A nanobody against the tRNA methyltransferase TrmO

The target is TrmO, a tRNA (N6-threonylcarbamoyladenosine(37)-N6)-methyltransferase from Methanobacteriaceae.

Target sequence: MKSNLRDIMDEEIIFRPIGYVQSPYDDVDNMPKSTRQSGDVEAKMIINEEYIESMSSMKAGEEYMVLFYFHKSKGFKQRVPFMGNGPIKGLFSTHAPNRPNPIGVSTIRIKEIDGNVITFTGVDMLDGTPVLDIKDIL

Starting nanobody, numbered sequentially: QVQLVETGGGLVQAGGSLRLSCATSGFISSTSDTGWYRQAPGKERELVASILFFSKTDYADSVKGRFTISRDNAKNTISLEMNSLKPDDTAVYYCNIYRQSLGGYNNWGQGTQVTVSS

Folding the sequences together gives this model.
Amino acid sequence: MKSNLRDIMDEEIIFRPIGYVQSPYDDVDNMPKSTRQSGDVEAKMIINEEYIESMSSMKAGEEYMVLFYFHKSKGFKQRVPFMGNGPIKGLFSTHAPNRPNPIGVSTIRIKEIDGNVITFTGVDMLDGTPVLDIKDIL
Amino acid sequence: QVQLVETGGGLVQAGGSLRLSCATSGFISSTSDTGWYRQAPGKERELVASILFFSKTDYADSVKGRFTISRDNAKNTISLEMNSLKPDDTAVYYCNIYRQSLGGYNNWGQGTQVTVSS
Repeated sequence: MKSNLRDIMDEEIIFRPIGYVQSPYDDVDNMPKSTRQSGDVEAKMIINEEYIESMSSMKAGEEYMVLFYFHKSKGFKQRVPFMGNGPIKGLFSTHAPNRPNPIGVSTIRIKEIDGNVITFTGVDMLDGTPVLDIKDIL
Repeated sequence: QVQLVETGGGLVQAGGSLRLSCATSGFISSTSDTGWYRQAPGKERELVASILFFSKTDYADSVKGRFTISRDNAKNTISLEMNSLKPDDTAVYYCNIYRQSLGGYNNWGQGTQVTVSS
């Protein structure tokens, strides 16, 4: 009987977005000047209404961890500059967005919740970013 | 974009200490990638210290044991405590935030001069 570890590695793992981000950032080259003096760029997460009960304990003022997809990421290199301009490191020892599976992780602060819409600060995601998951940070 | 303002630079004798502070105009969290770079005249800008996800720190070999980076997320402040300063530490020091979620880019401060006399 042979191990099927190679069969596991050939499987696709399919995630469906639970929502998406509306933000003032429509691409990297057109990054808006933030409200630098105020310090807080606002964005919205529009959560699919089927998950509204999963949001029921979230409150304004709280911080949450958001897992999302770098949907405009293209390709990757296995060795990249740490923090964009630091020493060259292996990709998995960095937070570079271009990766085999370009999953992002960021902490947000909730400003307001209105139905299935979360207004938040803290993370400058591109407009249209798919949200994969939300987790409590504690 | 987030504004970064460095303070605390100056002239100090070798063996002395300085504490740099960086005020940010924006939210800093446990998953922010922040750091300090420096650039001496005629040299490339180099990463000196970083404080990343969950306050994990890293240092350039030339400053290990002498410099300490810290971050106060509630005050939106990143600090660099520099001890046992050497003339080779003379440079303009820049505060930095690395943004992974926006295609990977750096926000820079204007810099603060540190001069270490022998």

All structures here are computed, and each change in binding is a model's prediction, not a measurement.

The first step puts proline in place of the binder's Ser101 and arginine in place of Gly103, both in CDR3, and predicted binding is greatly reduced. Ser101 hydrogen-bonds to the backbone of target Asp124. Proline rests there but has neither a hydroxyl nor a backbone NH to donate, a plausible cost. Arg103 lies against target Pro97.

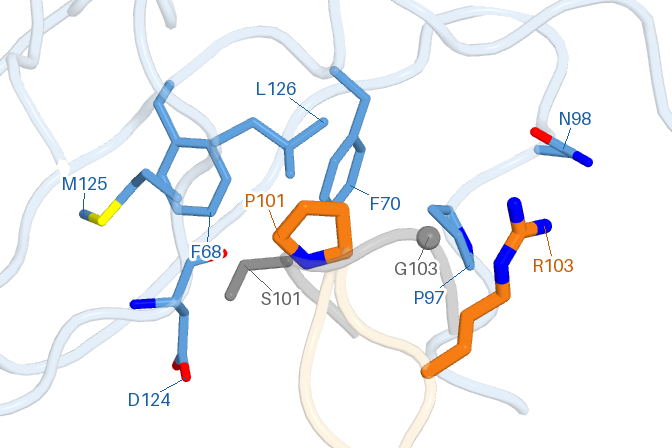
Proline at 101 and arginine at 103 near target Phe70, Pro97 and Asp124, with old side chains gray, new ones orange and the target blue. The close-ups each come from a single predicted structure, whose polar contacts are dashed; the discussion ignores those that don't recur across predictions.

Back on the starting design, asparagine in place of CDR2's Ser50 with tyrosine in place of CDR3's Arg99 is predicted to be harmful. Position 50 remains marginal to the interface, while 99 trades a salt bridge with target Asp124 for contact with target Met31. The pose shifts, and binder Phe27 leaves target Ile108 and Arg109.

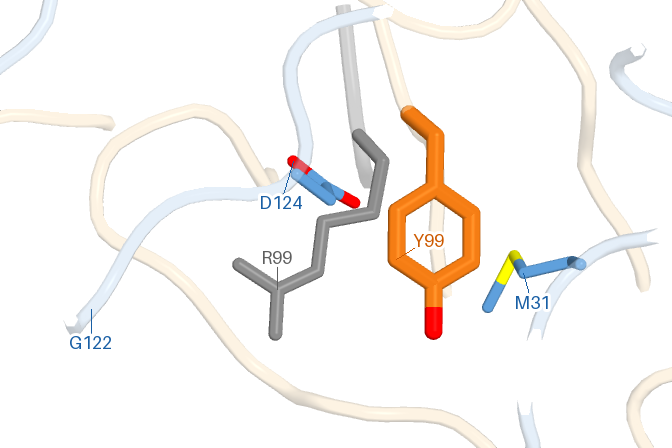
Tyrosine at 99 with target Met31, Gly122 and Asp124.

Alanine in place of Gln100, together with arginine in place of Gly103, scores above the start and becomes the best design so far. Glutamine presses on target Phe70 and His95, whereas alanine only grazes them. Binder Ser101 now reaches Phe70, suggesting that the smaller neighbor lets CDR3 settle. Arg103 meets target Val28, and its presence here points to proline as the likelier problem in the first step.

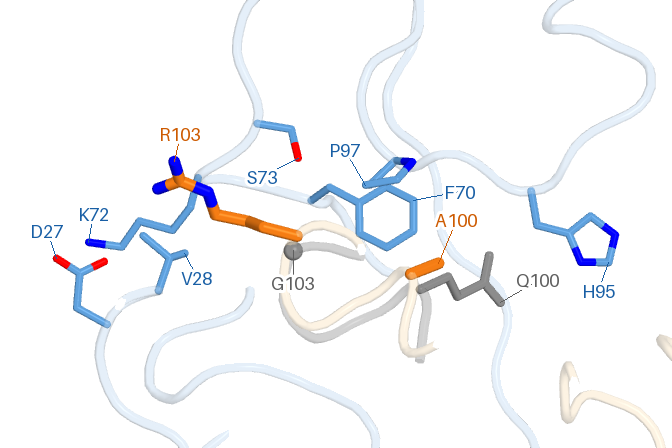
Alanine at 100 and arginine at 103 with target Val28, Phe70 and His95.

With isoleucine in place of Ala100 and leucine in place of Gly104, the modelled interaction gets much weaker. Both small residues sit at the edge of target Pro97, and the added bulk may crowd the loop. No reliable pose emerges to confirm this.

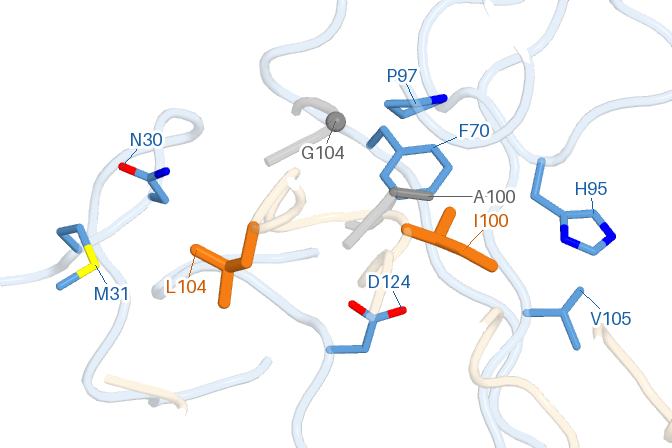
Isoleucine at 100 and leucine at 104 near target Phe70, His95 and Pro97.

Tyrosine in place of CDR1's Ser32 and glycine in place of Ser101 score far below the best design so far. Ser32 has no lasting target contact, while Ser101 touches target Phe68 and Phe70 and hydrogen-bonds to Asp124. The variant cannot be placed confidently, leaving the cause open.

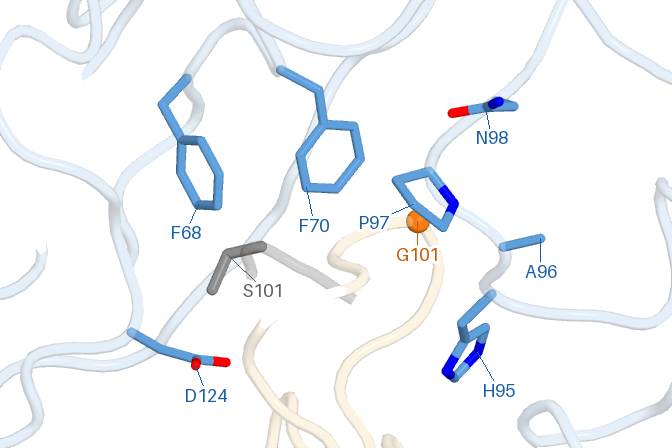
Glycine at 101, overlaid on the earlier pose, near target Phe68, Phe70 and Asp124.

Predicted binding is reduced by glutamate in place of CDR1's Gly26 and asparagine in place of Arg99. Glu26 only brushes target Pro32 to Ser34. Asn99 hydrogen-bonds to target Asp124 but gives up arginine's salt bridge and its bond to the Val123 backbone. CDR1 also loses some hold on target Thr107, so either swap could be responsible.

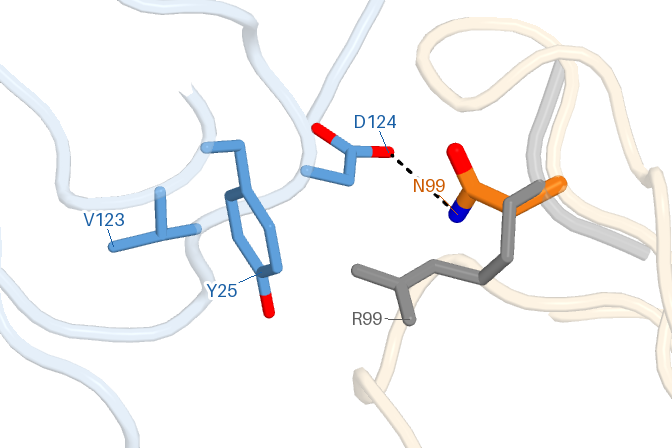
Asparagine at 99 with target Tyr25, Val123 and Asp124.

The next step has aspartate in place of Ser50, asparagine in place of Phe53, valine in place of Ala100 and tyrosine in place of Leu102, and is predicted to be very harmful. In the parent, CDR2's Phe53 leans on target His95 and CDR3's Leu102 on target Tyr25 and Leu126. Disturbing these contacts while bringing a charge near target Phe82 and Met83 could be costly, but the pose is too uncertain to tell.

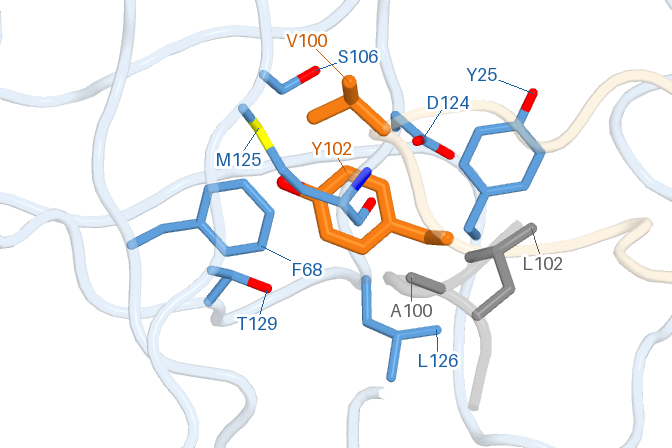
Tyrosine at 102 and valine at 100, overlaid on the earlier pose, near target Tyr25, Phe68 and Leu126.

Phenylalanine in place of CDR3's Tyr98 and threonine in place of Leu102 make the modelled interaction much weaker. Tyr98 lies along target Met83, Gly84 and His95, and its replacement lacks only the hydroxyl. Threonine is shorter and more polar than leucine, so it may suit target Tyr25 and Leu126 poorly, though no dependable pose shows this.

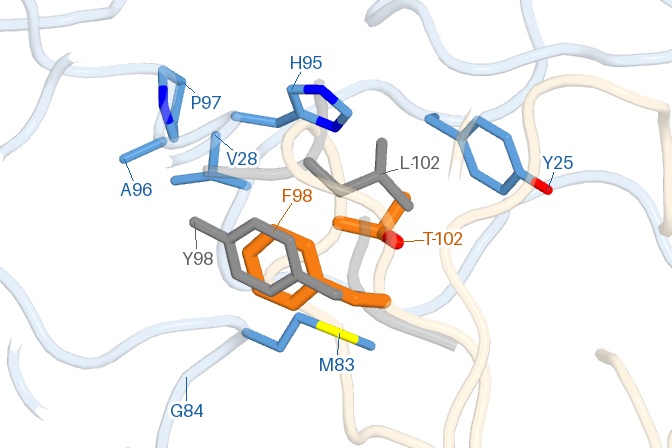
Threonine at 102 and phenylalanine at 98 near target Tyr25, Met83 and His95.

A variant with asparagine in place of Phe53, glutamine in place of Tyr98, phenylalanine in place of Ser101 and phenylalanine in place of Tyr105 also scores far lower. It removes two rings from target His95, puts bulk where serine bonds to target Asp124, and alters the residue touching target Asn30. Without a trustworthy pose, these effects cannot be separated.

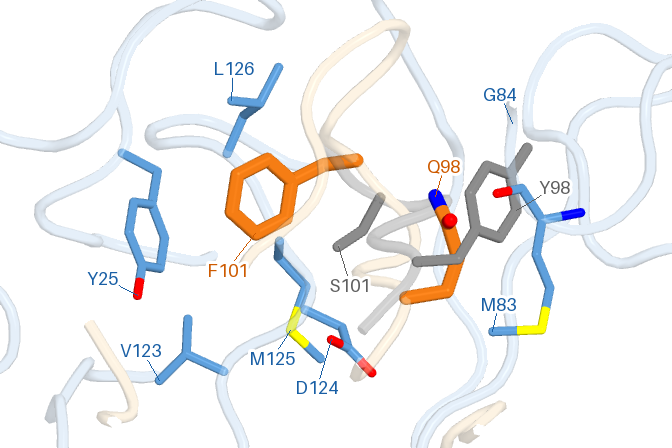
Phenylalanine at 101 and glutamine at 98 near target Met83, Gly84 and Asp124.

With methionine in place of Leu52, tryptophan in place of Asp58, glutamine in place of Arg99 and glycine in place of Ser101, predicted binding is improved, and all four swaps carry forward. In CDR2, Met52 adds target Met83 to leucine's contacts with Phe82 and His95. Trp58 exchanges a salt bridge to target Lys89 for packing against Phe82 and Pro87, nonpolar surfaces well suited to a broad ring. Gln99 loses the salt bridge to target Asp124, but Gly101 bonds to that residue through its own backbone. Better hydrophobic coverage may explain the gain, although no swap is isolated. The salt bridges are evidently dispensable here, and Gly101 is tolerated, casting suspicion on the earlier Tyr32.

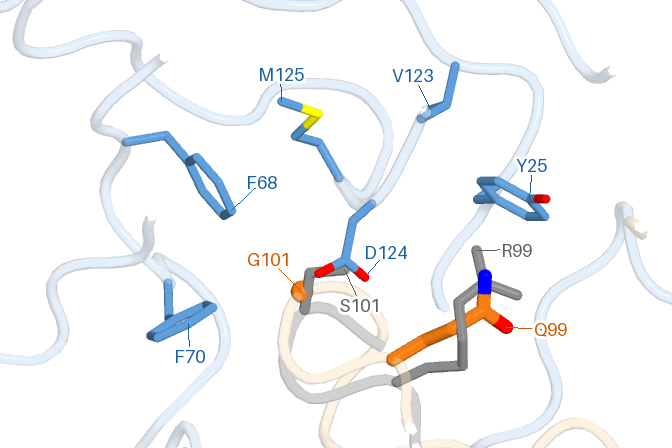
Glycine at 101 and glutamine at 99 with target Tyr25, Phe70 and Asp124.

On this new background, valine in place of Ala100 and tyrosine in place of Leu102 are predicted to be very harmful. Valine extends from target Phe70 to His95 and Pro97, while tyrosine keeps Leu126 but exchanges Tyr25 and Met125 for Val28. CDR1 loses contacts with target Thr107, suggesting that a bulkier CDR3 unseats other parts of the binder.

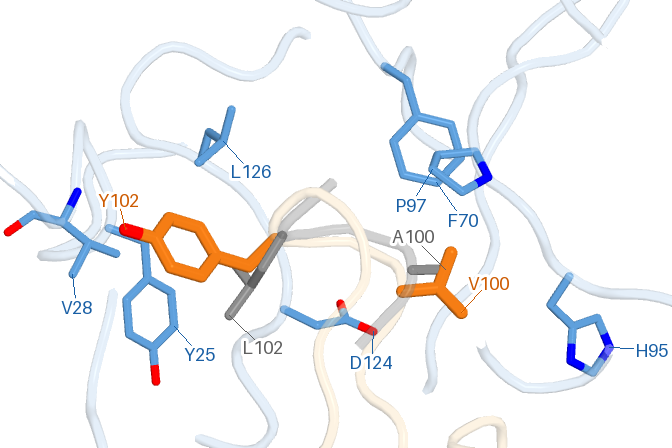
Tyrosine at 102 and valine at 100 with target Val28, Phe70 and Leu126.

Serine in place of Gly101 and glycine in place of Arg103, both original residues, score below the best design so far. Serine regains contact with target Phe68 and Phe70 and bonds to Asp124. Glycine forfeits arginine's salt bridge to target Asp27, hydrogen bond to Asn30 and packing on Lys72 and Leu126, which may outweigh that recovery.

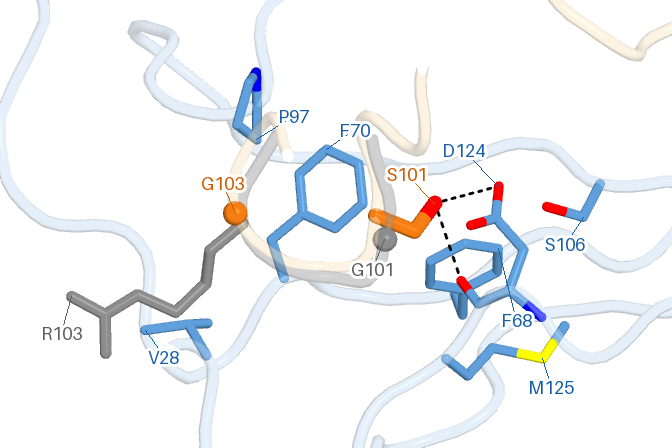
Serine at 101 and glycine at 103 near target Val28, Phe70 and Asp124.

The modelled interaction gets stronger with glycine in place of CDR2's Ser55 and lysine in place of Arg103, and both are kept. Position 55 has no steady target contact before or after. Lysine lies against target Val28 and Leu126 without arginine's bonds to Asp27 and Asn30, so a long side chain may matter more than the salt bridge. The contacts do not explain the gain itself.

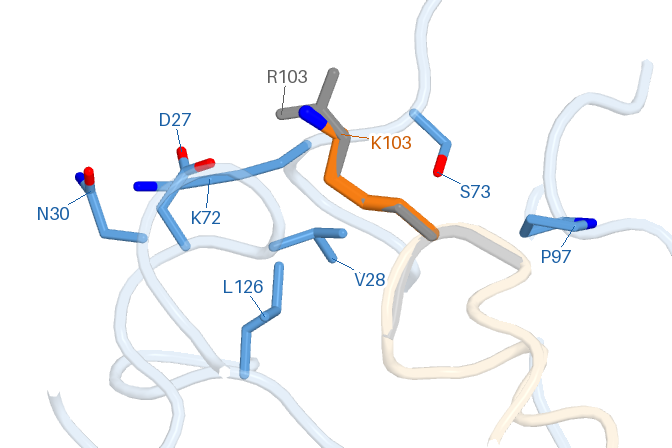
Lysine at 103 with target Asp27, Val28 and Leu126.

Predicted binding is sharply reduced with isoleucine in place of Leu102 and glutamate in place of CDR3's Asn106. Isoleucine, branched nearer the backbone, keeps target Tyr25 and Met125 but loses Met31 and Leu126. Asn106 hydrogen-bonds to target Asn85 and the Met83 backbone, whereas glutamate, lacking the amide donor, finds no stable partner. Both losses probably contribute.

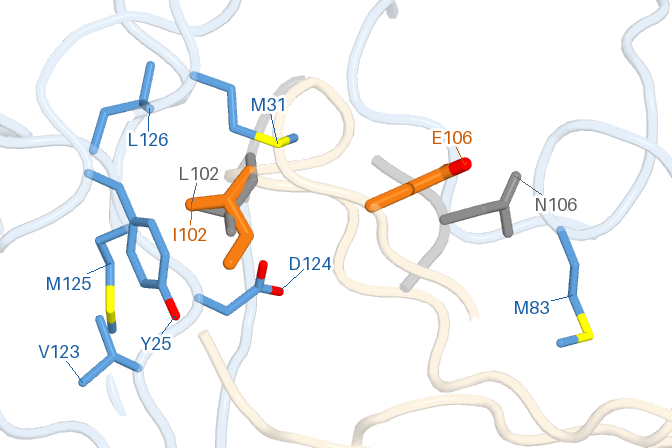
Isoleucine at 102 and glutamate at 106 near target Tyr25, Met83 and Leu126.

Methionine in place of CDR1's Gly35 with serine in place of Phe53 scores far below the best design so far. Gly35 just reaches target Met83, where a long side chain may not fit, and serine cannot cover target His95 and Val105 as the ring does. The uncertain pose leaves both explanations tentative.

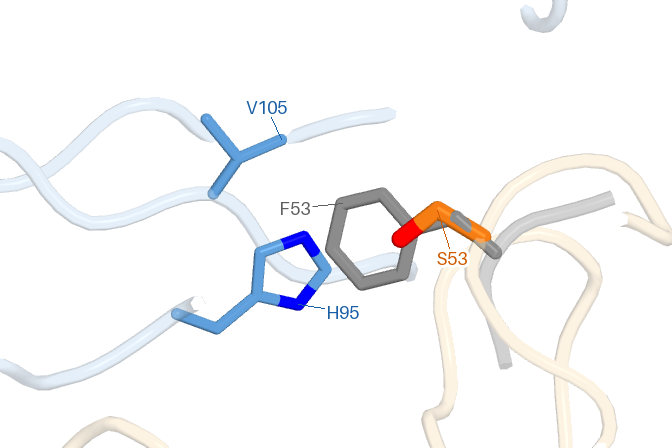
Serine at 53 with target His95 and Val105.

The best design overall comes from the thirteenth step and scores far above the start, with a confidently modelled interface. It carries Met52, Gly55, Trp58, Gln99, Ala100, Gly101 and Lys103.

Final sequence: QVQLVETGGGLVQAGGSLRLSCATSGFISSTSDTGWYRQAPGKERELVASIMFFGKTWYADSVKGRFTISRDNAKNTISLEMNSLKPDDTAVYYCNIYQAGLKGYNNWGQGTQVTVSS

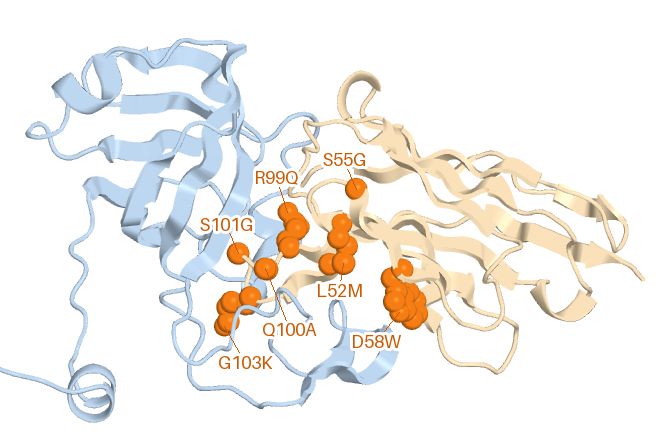
The final complex, with the target pale blue, the binder pale orange and the changed side chains as orange spheres.

The predictions favor a binder that covers target Phe82, Met83, Pro87 and His95 with hydrophobic and aromatic side chains, here Leu47, Met52, Phe53, Trp58 and Tyr98. In CDR3 they favor small residues at 100 and 101, beside target Phe70 and Asp124, with a hydrogen bond to Asp124 preserved. Leucine at 102 and lysine at 103 suit the surface around target Leu126, and asparagine at 106 suits Asn85 and the Met83 backbone. In CDR1, untested but persistent contacts come from Phe27 near target Arg109, Thr31 on Thr107 and Asp33 on His95.

The predictions argue against branched bulk at 100, proline or a ring at 101, small polar residues at 53, and replacing Tyr98 or Leu102. Because every swap comes with others, these preferences remain inferences, but together they suggest that close fit matters more to this target than salt bridges.